Nanobody variants against single-stranded DNA-binding protein

The target is single-stranded DNA-binding protein: MRTVNRHTLLGHVGNIIPLKNALKVNVATNREWQADGERKSATDWVQVTVLDKNQAKWIEENVGQGDLVYVEARISNSSYEKDGEQVYATDVIAQLFNLISKSRAHSQA

The starting nanobody, numbered sequentially along the chain: QLQLVESGGGLVQAGGSMRLSCAASRNTLNDVTGWHRQAPGKQRELVAKIFIDFTEYADSVKGRFTISRDNTKNTVYLQMNSLKVEDTAVYYCAAFDGGTMETYWGQGTQVTVSS

Modelled complex:
Amino acid sequence: MRTVNRHTLLGHVGNIIPLKNALKVNVATNREWQADGERKSATDWVQVTVLDKNQAKWIEENVGQGDLVYVEARISNSSYEKDGEQVYATDVIAQLFNLISKSRAHSQA
Amino acid sequence: QLQLVESGGGLVQAGGSMRLSCAASRNTLNDVTGWHRQAPGKQRELVAKIFIDFTEYADSVKGRFTISRDNTKNTVYLQMNSLKVEDTAVYYCAAFDGGTMETYWGQGTQVTVSS
């Protein structure tokens, strides 16, 4: 039987953090709702992990803070040892990463 | 391998309209798809792009050009209204695949706007 593991984001890039074996891209999405007669909002941050070196290189060269991006990812739990202890993490691993719009007002048109 | 074929170019008088079509060999719903143009002696520039329901236009064409798609035909369109001589260029269809980070290009179609 076929299975599905898919997380989808459309949001604005925050920090881009190069690591030895991965690129971390923090992506913000916004929520709005009504409460007590007032408009409320919140921002949800998701750290996207880019493992593909070609993808990571492209993102470092073309994507900046504030850019609107579309990401399809898989979510995977992982663990590693640190000082004799198990550390657990949840990774959002990029599969598709589209640059939708640059944040800066550009004369690049 | 994605293949893109443009059609609909030709000669048109200033003030006129023209619709370009870009037929794709597969659906491009997951691609950033759009139109670029290159006038003689100038660099290729983005004209319009579409992803899902998000669109973006070059400032020089806003209000005159409309990008759209027909998912049943795997086709993206550029409706060009109020054409100016400055719109004369070769128009290229392009699609960006964010999985492979590759851009696929069509062969181009000439648009010539006469005064």

Every structure here is a prediction, and every binding outcome is computed from the modelled interface rather than measured.

The first step, Phe51→Ser + Phe96→Arg in the binder, is predicted to impair binding severely. In the starting design, Phe51 in CDR2 rests against the target's Tyr70 and Ile100, and Phe96 in CDR3 meets Trp58 on a target helix. The variant cannot be placed reliably on the target. Polar side chains probably suit these nonpolar partners poorly, though the effects of the two edits cannot be separated.

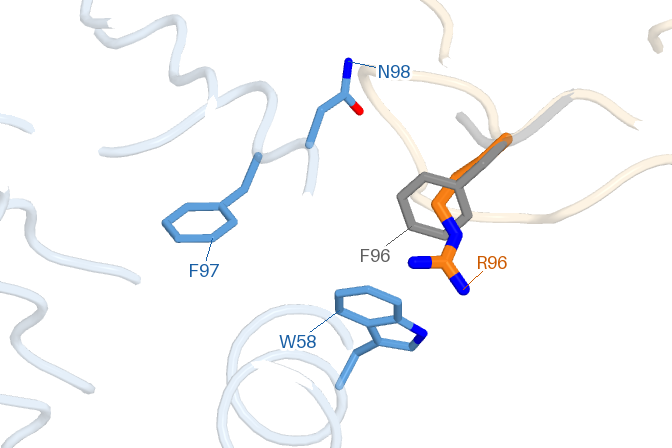
Phe96→Arg laid onto the earlier pose, with the old side chain gray, the new one orange and target Trp58, Phe97 and Asn98 blue. The close-ups each come from a single predicted structure, whose polar contacts are dashed; the text follows the consensus of the predictions, so the two can differ.

Phe54→Ile + Met101→Trp, also made from the starting design, gives a large predicted loss. The binder's Phe54 in CDR2 covers target Leu10 and Ile100, while its Met101 in CDR3 lies among target Gln55, Trp58, Ile59 and Phe97. The new arrangement is uncertain. A rigid indole may not fit where flexible methionine does, but the isoleucine could also contribute.

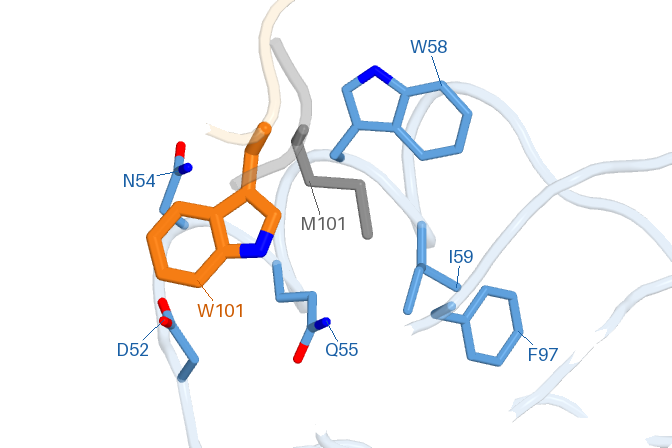
Met101→Trp overlaid on the earlier pose, near target Gln55, Trp58, Ile59 and Phe97.

With Phe51→Ile + Phe96→Tyr, predicted affinity decreases sharply. Both edits keep much of the nonpolar character that the original rings present to target Tyr70, Ile100 and Trp58, yet no dependable binding geometry emerges. This suggests that hydrophobicity alone is not enough at one or both positions.

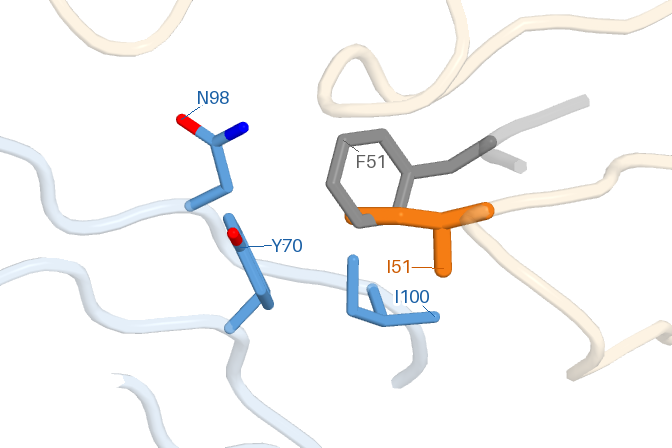
Phe51→Ile beside target Tyr70, Asn98 and Ile100.

Phe96→Trp alone comes out far behind in the prediction. The original phenyl ring leans on target Trp58, and with tryptophan in its place the binder's position becomes unclear. Since the side chain is still aromatic, the likely difficulty is the size or shape of the fused rings.

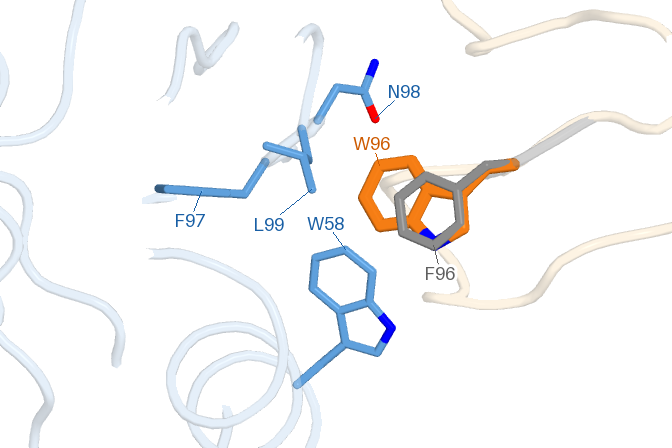
Phe96→Trp on the earlier pose, with target Trp58, Phe97, Asn98 and Leu99.

The next step, Asn30→Ile + Phe51→Arg, is predicted to be very harmful. The binder's Asn30 in CDR1 has a backbone hydrogen bond to target Asn98, and the model of the variant is too uncertain to show whether it survives. Arginine would bring a charge to the patch formed by target Tyr70 and Ile100, a plausible cost that this pairing does not isolate.

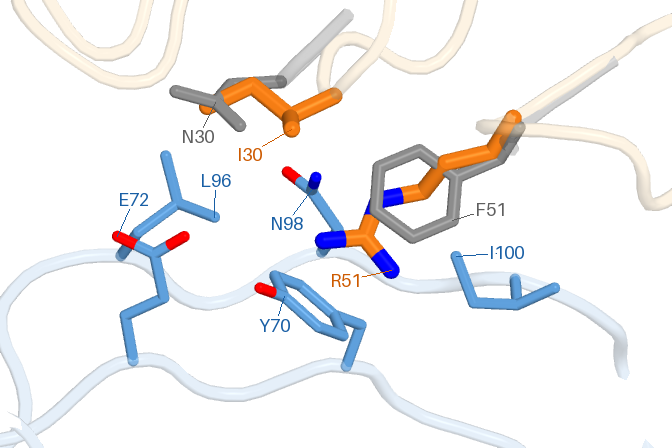
Asn30→Ile + Phe51→Arg on the earlier pose, with target Tyr70, Glu72, Leu96, Asn98 and Ile100.

Phe51→Leu by itself is a predicted loss, though a milder one than those above. Leucine is hydrophobic but lacks the flat face that phenylalanine offers to target Tyr70 and Ile100, and its own contacts cannot be assigned with confidence. The ring itself appears to matter. The starting design is still the running best.

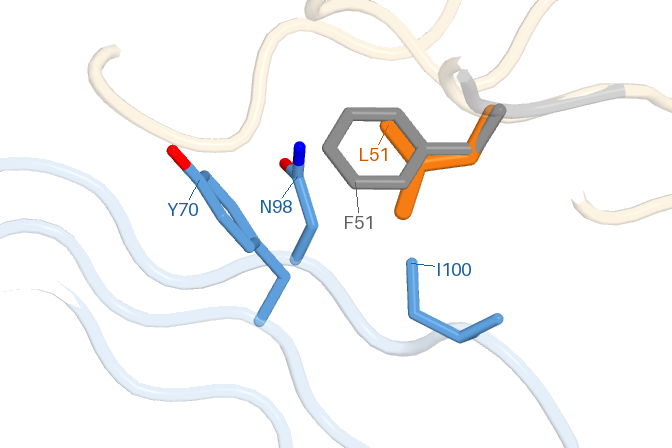
Phe51→Leu superimposed on the earlier pose, beside target Tyr70, Asn98 and Ile100.

Gly99→Pro in CDR3 is predicted to impair binding greatly. The glycine only grazes target Gln55, Gln95 and Leu96, so there is little direct contact to lose, yet the variant finds no convincing placement. Proline restricts the backbone and removes an amide hydrogen, which may distort the loop where the binder's neighboring Gly98 and Thr100 hydrogen-bond to the target.

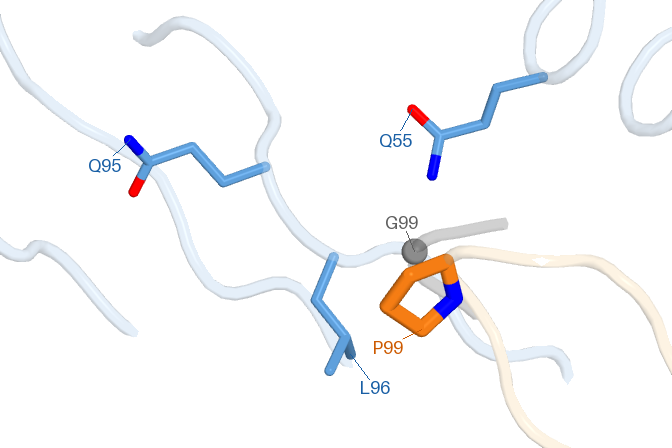
Gly99→Pro with target Gln55, Gln95 and Leu96.

Asn30→Arg in CDR1 is predicted to improve binding greatly, and the variant becomes the running best. Arginine keeps the backbone hydrogen bond to target Asn98, adds a salt bridge to target Glu72 and lies against target Leu96. Its length and positive charge probably let it use strand residues that asparagine cannot reach. These additions appear to outweigh the nearby like charge of target Arg6 and a lost contact between binder Met101 and target Ile59.

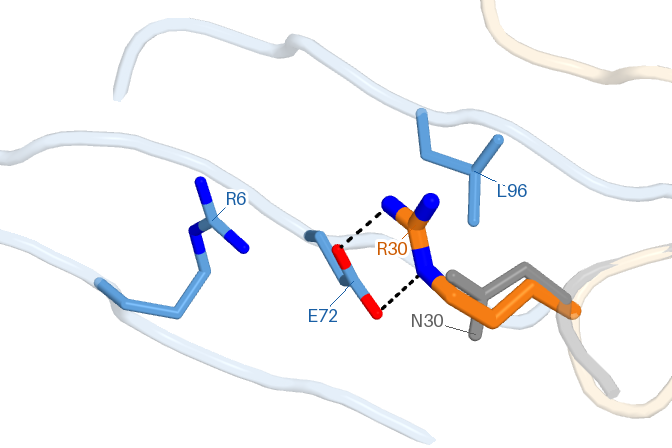
Asn30→Arg with target Arg6, Glu72 and Leu96.

Made with Arg30 in place, Met101→Phe brings a large predicted loss. The ring still touches target Gln55 and Trp58 but gives up methionine's contact with target Phe97, and the backbone hydrogen bond from binder Thr100 to target Asn54 disappears. A stiff ring seems to fit between helix and strand less well than a flexible chain, perhaps shifting the adjoining loop.

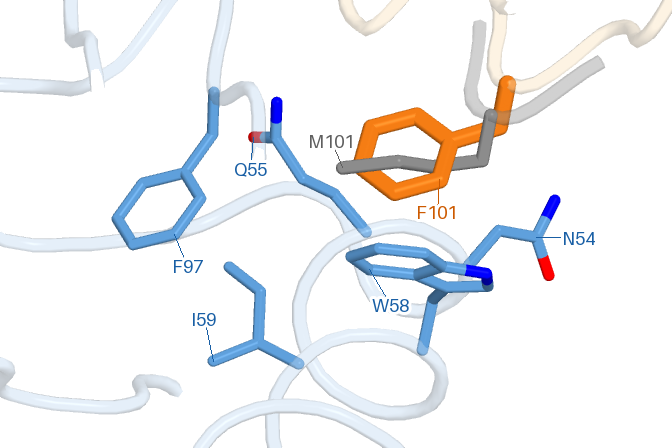
Met101→Phe among target Asn54, Gln55, Trp58, Ile59 and Phe97.

Arg30→Phe + Phe96→Ile falls far behind the running best in the prediction. There is no trustworthy model of the new contacts, but phenylalanine cannot replace the salt bridge to target Glu72, and isoleucine has no ring to set against target Trp58. Either change could account for the result.

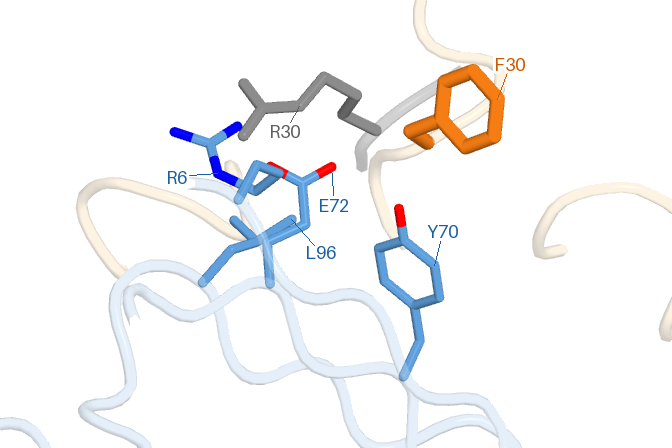
Arg30→Phe laid onto the earlier pose, near target Arg6, Tyr70, Glu72 and Leu96.

After Arg30→Thr + Val32→Gln, both in CDR1, predicted affinity decreases steeply. Threonine is short and neutral, so it is unlikely to engage target Glu72 and Leu96 as arginine does. Glutamine puts a longer, polar chain where the binder's compact Val32 sits against target Asn98. The complex is poorly defined, and the share of each edit is unknown.

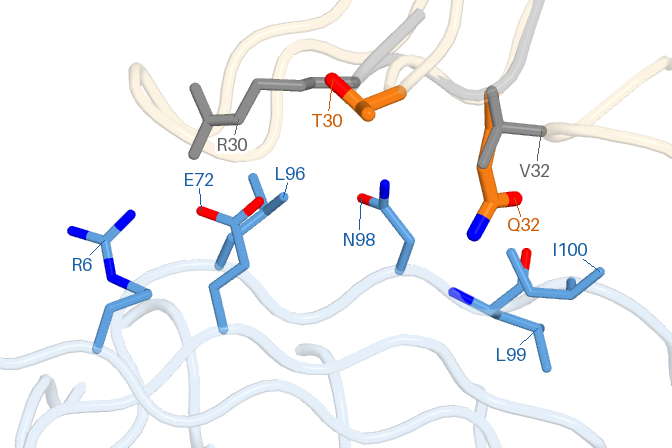
Arg30→Thr + Val32→Gln on the earlier pose, with target Arg6, Glu72, Leu96 and Asn98.

Phe54→Met + Glu56→Arg, both in CDR2, comes out ahead in the prediction, and the pair joins Arg30 in the running best. Methionine retains contact with target Leu10 and Ile100, though not with target Leu68, which the ring touches in the preceding design. Whereas glutamate only skims target Ile100, Ser101 and Lys102, arginine rests on Ser101 and hydrogen-bonds to it. Binder Met101 also regains target Ile59. The new bond and the removal of a negative charge may help, but neither edit is tested alone.

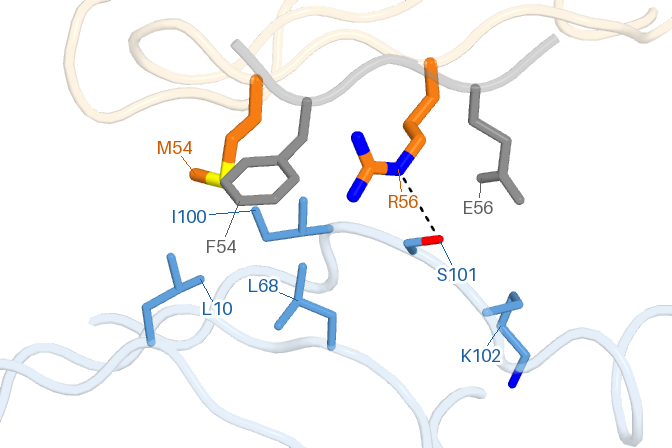
Phe54→Met + Glu56→Arg with target Leu10, Leu68, Ile100, Ser101 and Lys102.

Lys49→Trp in CDR2 is predicted to be strongly harmful. Lysine donates a hydrogen bond to the backbone of target Ile100, whereas tryptophan simply lies against that residue. Binder Ile52 picks up target Tyr70, but binder Arg56 no longer nestles against target Ser101, and binder Met101 loses target Ile59. The added nonpolar contact apparently cannot make up for the missing bond and these shifts.

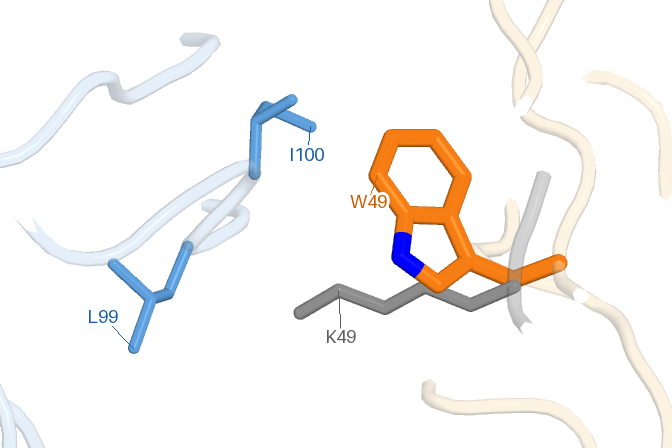
Lys49→Trp next to target Leu99 and Ile100.

With Gly99→Arg, predicted affinity increases, and the edit is carried forward into the running best. In place of glycine's glancing contacts, arginine settles against target Leu96, although binder Met101 loses its contact with target Ile59. No salt bridge appears, so the benefit may come from the long side chain covering the leucine. Taken with the proline variant, this suggests that the position has room for a side chain but not for a locked backbone.

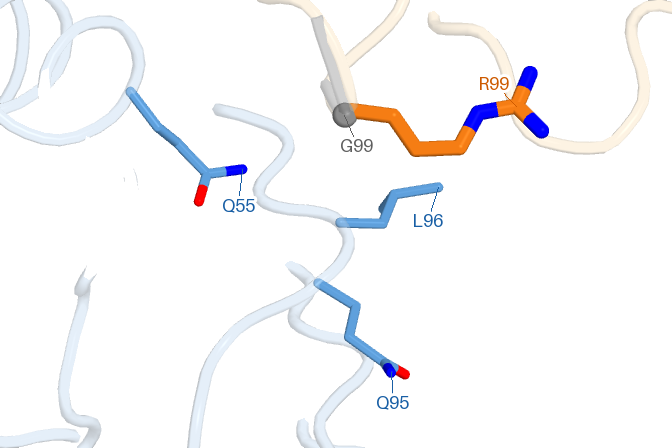
Gly99→Arg with target Gln55, Gln95 and Leu96.

Arg30→His + Met101→Gly is a predicted loss against this running best. Histidine preserves the backbone hydrogen bond to target Asn98 but neither the salt bridge to target Glu72 nor the contact with target Leu96. Glycine scarcely reaches target Gln55 and Trp58, which methionine covers. Binder Lys49 gains a hydrogen bond to the backbone of target Leu99, seemingly too little to offset the two shorter residues.

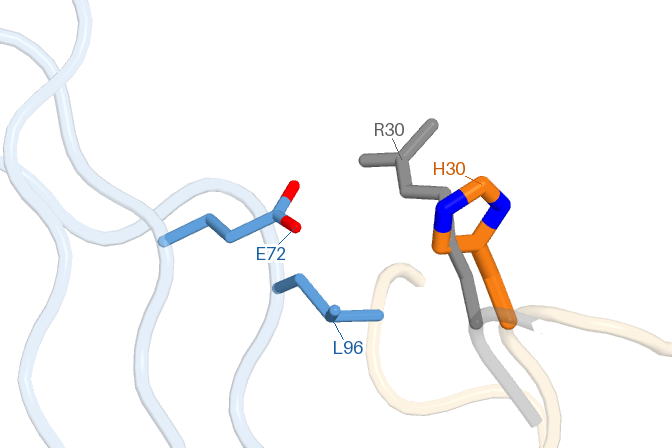
Arg30→His beside target Glu72 and Leu96.

Phe96→Tyr, this time on its own, is predicted to impair binding severely. Tyrosine meets target Trp58 just as phenylalanine does, so the contacts do not explain the result. One possibility is that the added hydroxyl is costly to bury without a hydrogen-bonding partner.

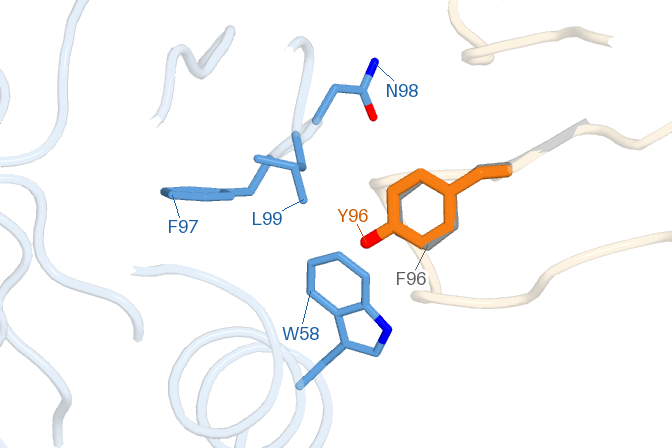
Phe96→Tyr with target Trp58, Phe97, Asn98 and Leu99.

Gly98→Tyr in CDR3 produces a large predicted loss. The glycine's backbone hydrogen-bonds to target Gln55 and Asn98 and pairs with the backbone of target Phe97. With tyrosine, the binder has no well-defined position on the target. Such a close approach of main chains probably leaves no room for a bulky ring, or needs a conformation that glycine adopts more easily.

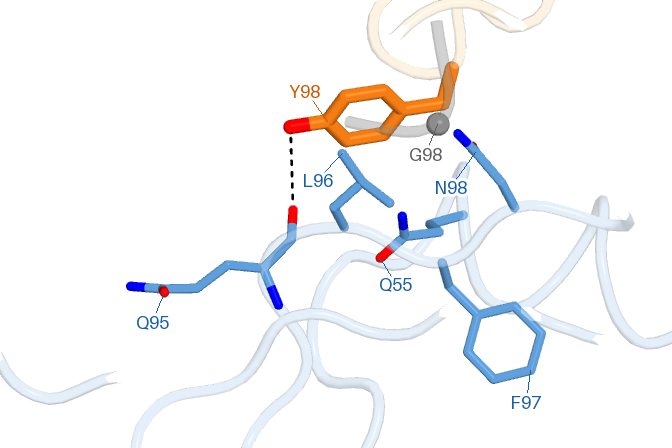
Gly98→Tyr among target Gln55, Gln95, Leu96, Phe97 and Asn98.

The best design overall carries Asn30→Arg + Phe54→Met + Glu56→Arg + Gly99→Arg. It comes out far ahead of the starting nanobody in the prediction, and its interface is modelled with confidence.

Its sequence is: QLQLVESGGGLVQAGGSMRLSCAASRNTLRDVTGWHRQAPGKQRELVAKIFIDMTRYADSVKGRFTISRDNTKNTVYLQMNSLKVEDTAVYYCAAFDGRTMETYWGQGTQVTVSS

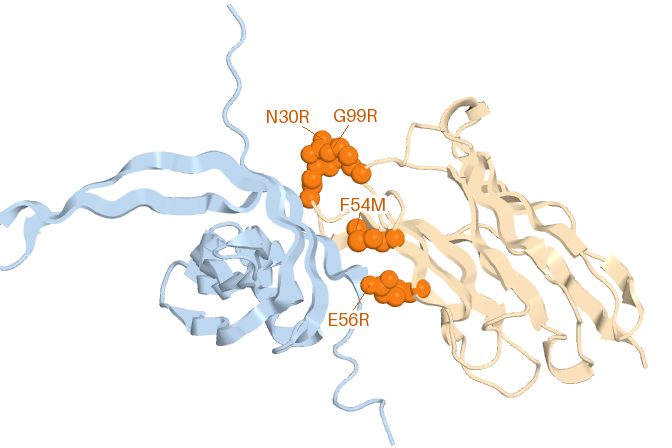
The whole final complex, with the target pale blue, the binder pale orange and the side chains that differ from the start as orange spheres.

The predictions favor a binder that follows the target strand from Leu96 to Ser101 and also covers the helix bearing Asn54, Gln55 and Trp58. In CDR1 they favor a long, positive side chain at position 30, where arginine reaches target Glu72 and Leu96 and gives the largest predicted gain. The binder's Val32 stays against target Asn98, though it is never varied alone.

In CDR2, the favored residues are Lys49, as a hydrogen-bond donor to the backbone of target Ile100, and Phe51, as an aromatic face for target Tyr70 and Ile100. The binder's Met54 and Arg56 are supported as a pair, one covering target Leu10 and Ile100 and the other bonding to target Ser101. In CDR3, the predictions prefer a plain phenyl ring at 96 against target Trp58, glycine at 98 for close backbone pairing, arginine at 99 over target Leu96, and flexible methionine at 101 against the helix, with the backbone of binder Thr100 bonded to target Asn54.

The single edits to avoid, on these predictions, are those that enlarge the binder's Phe96, swap the ring of Phe51 for leucine, put proline at 99, or bring a bulky aromatic into 49, 98 or 101. Every variant that gives up Arg30 also falls behind, though always alongside another edit. Even on this target's nonpolar patches, the predictions appear to favor close fit and intact backbone hydrogen bonds over added hydrophobic bulk.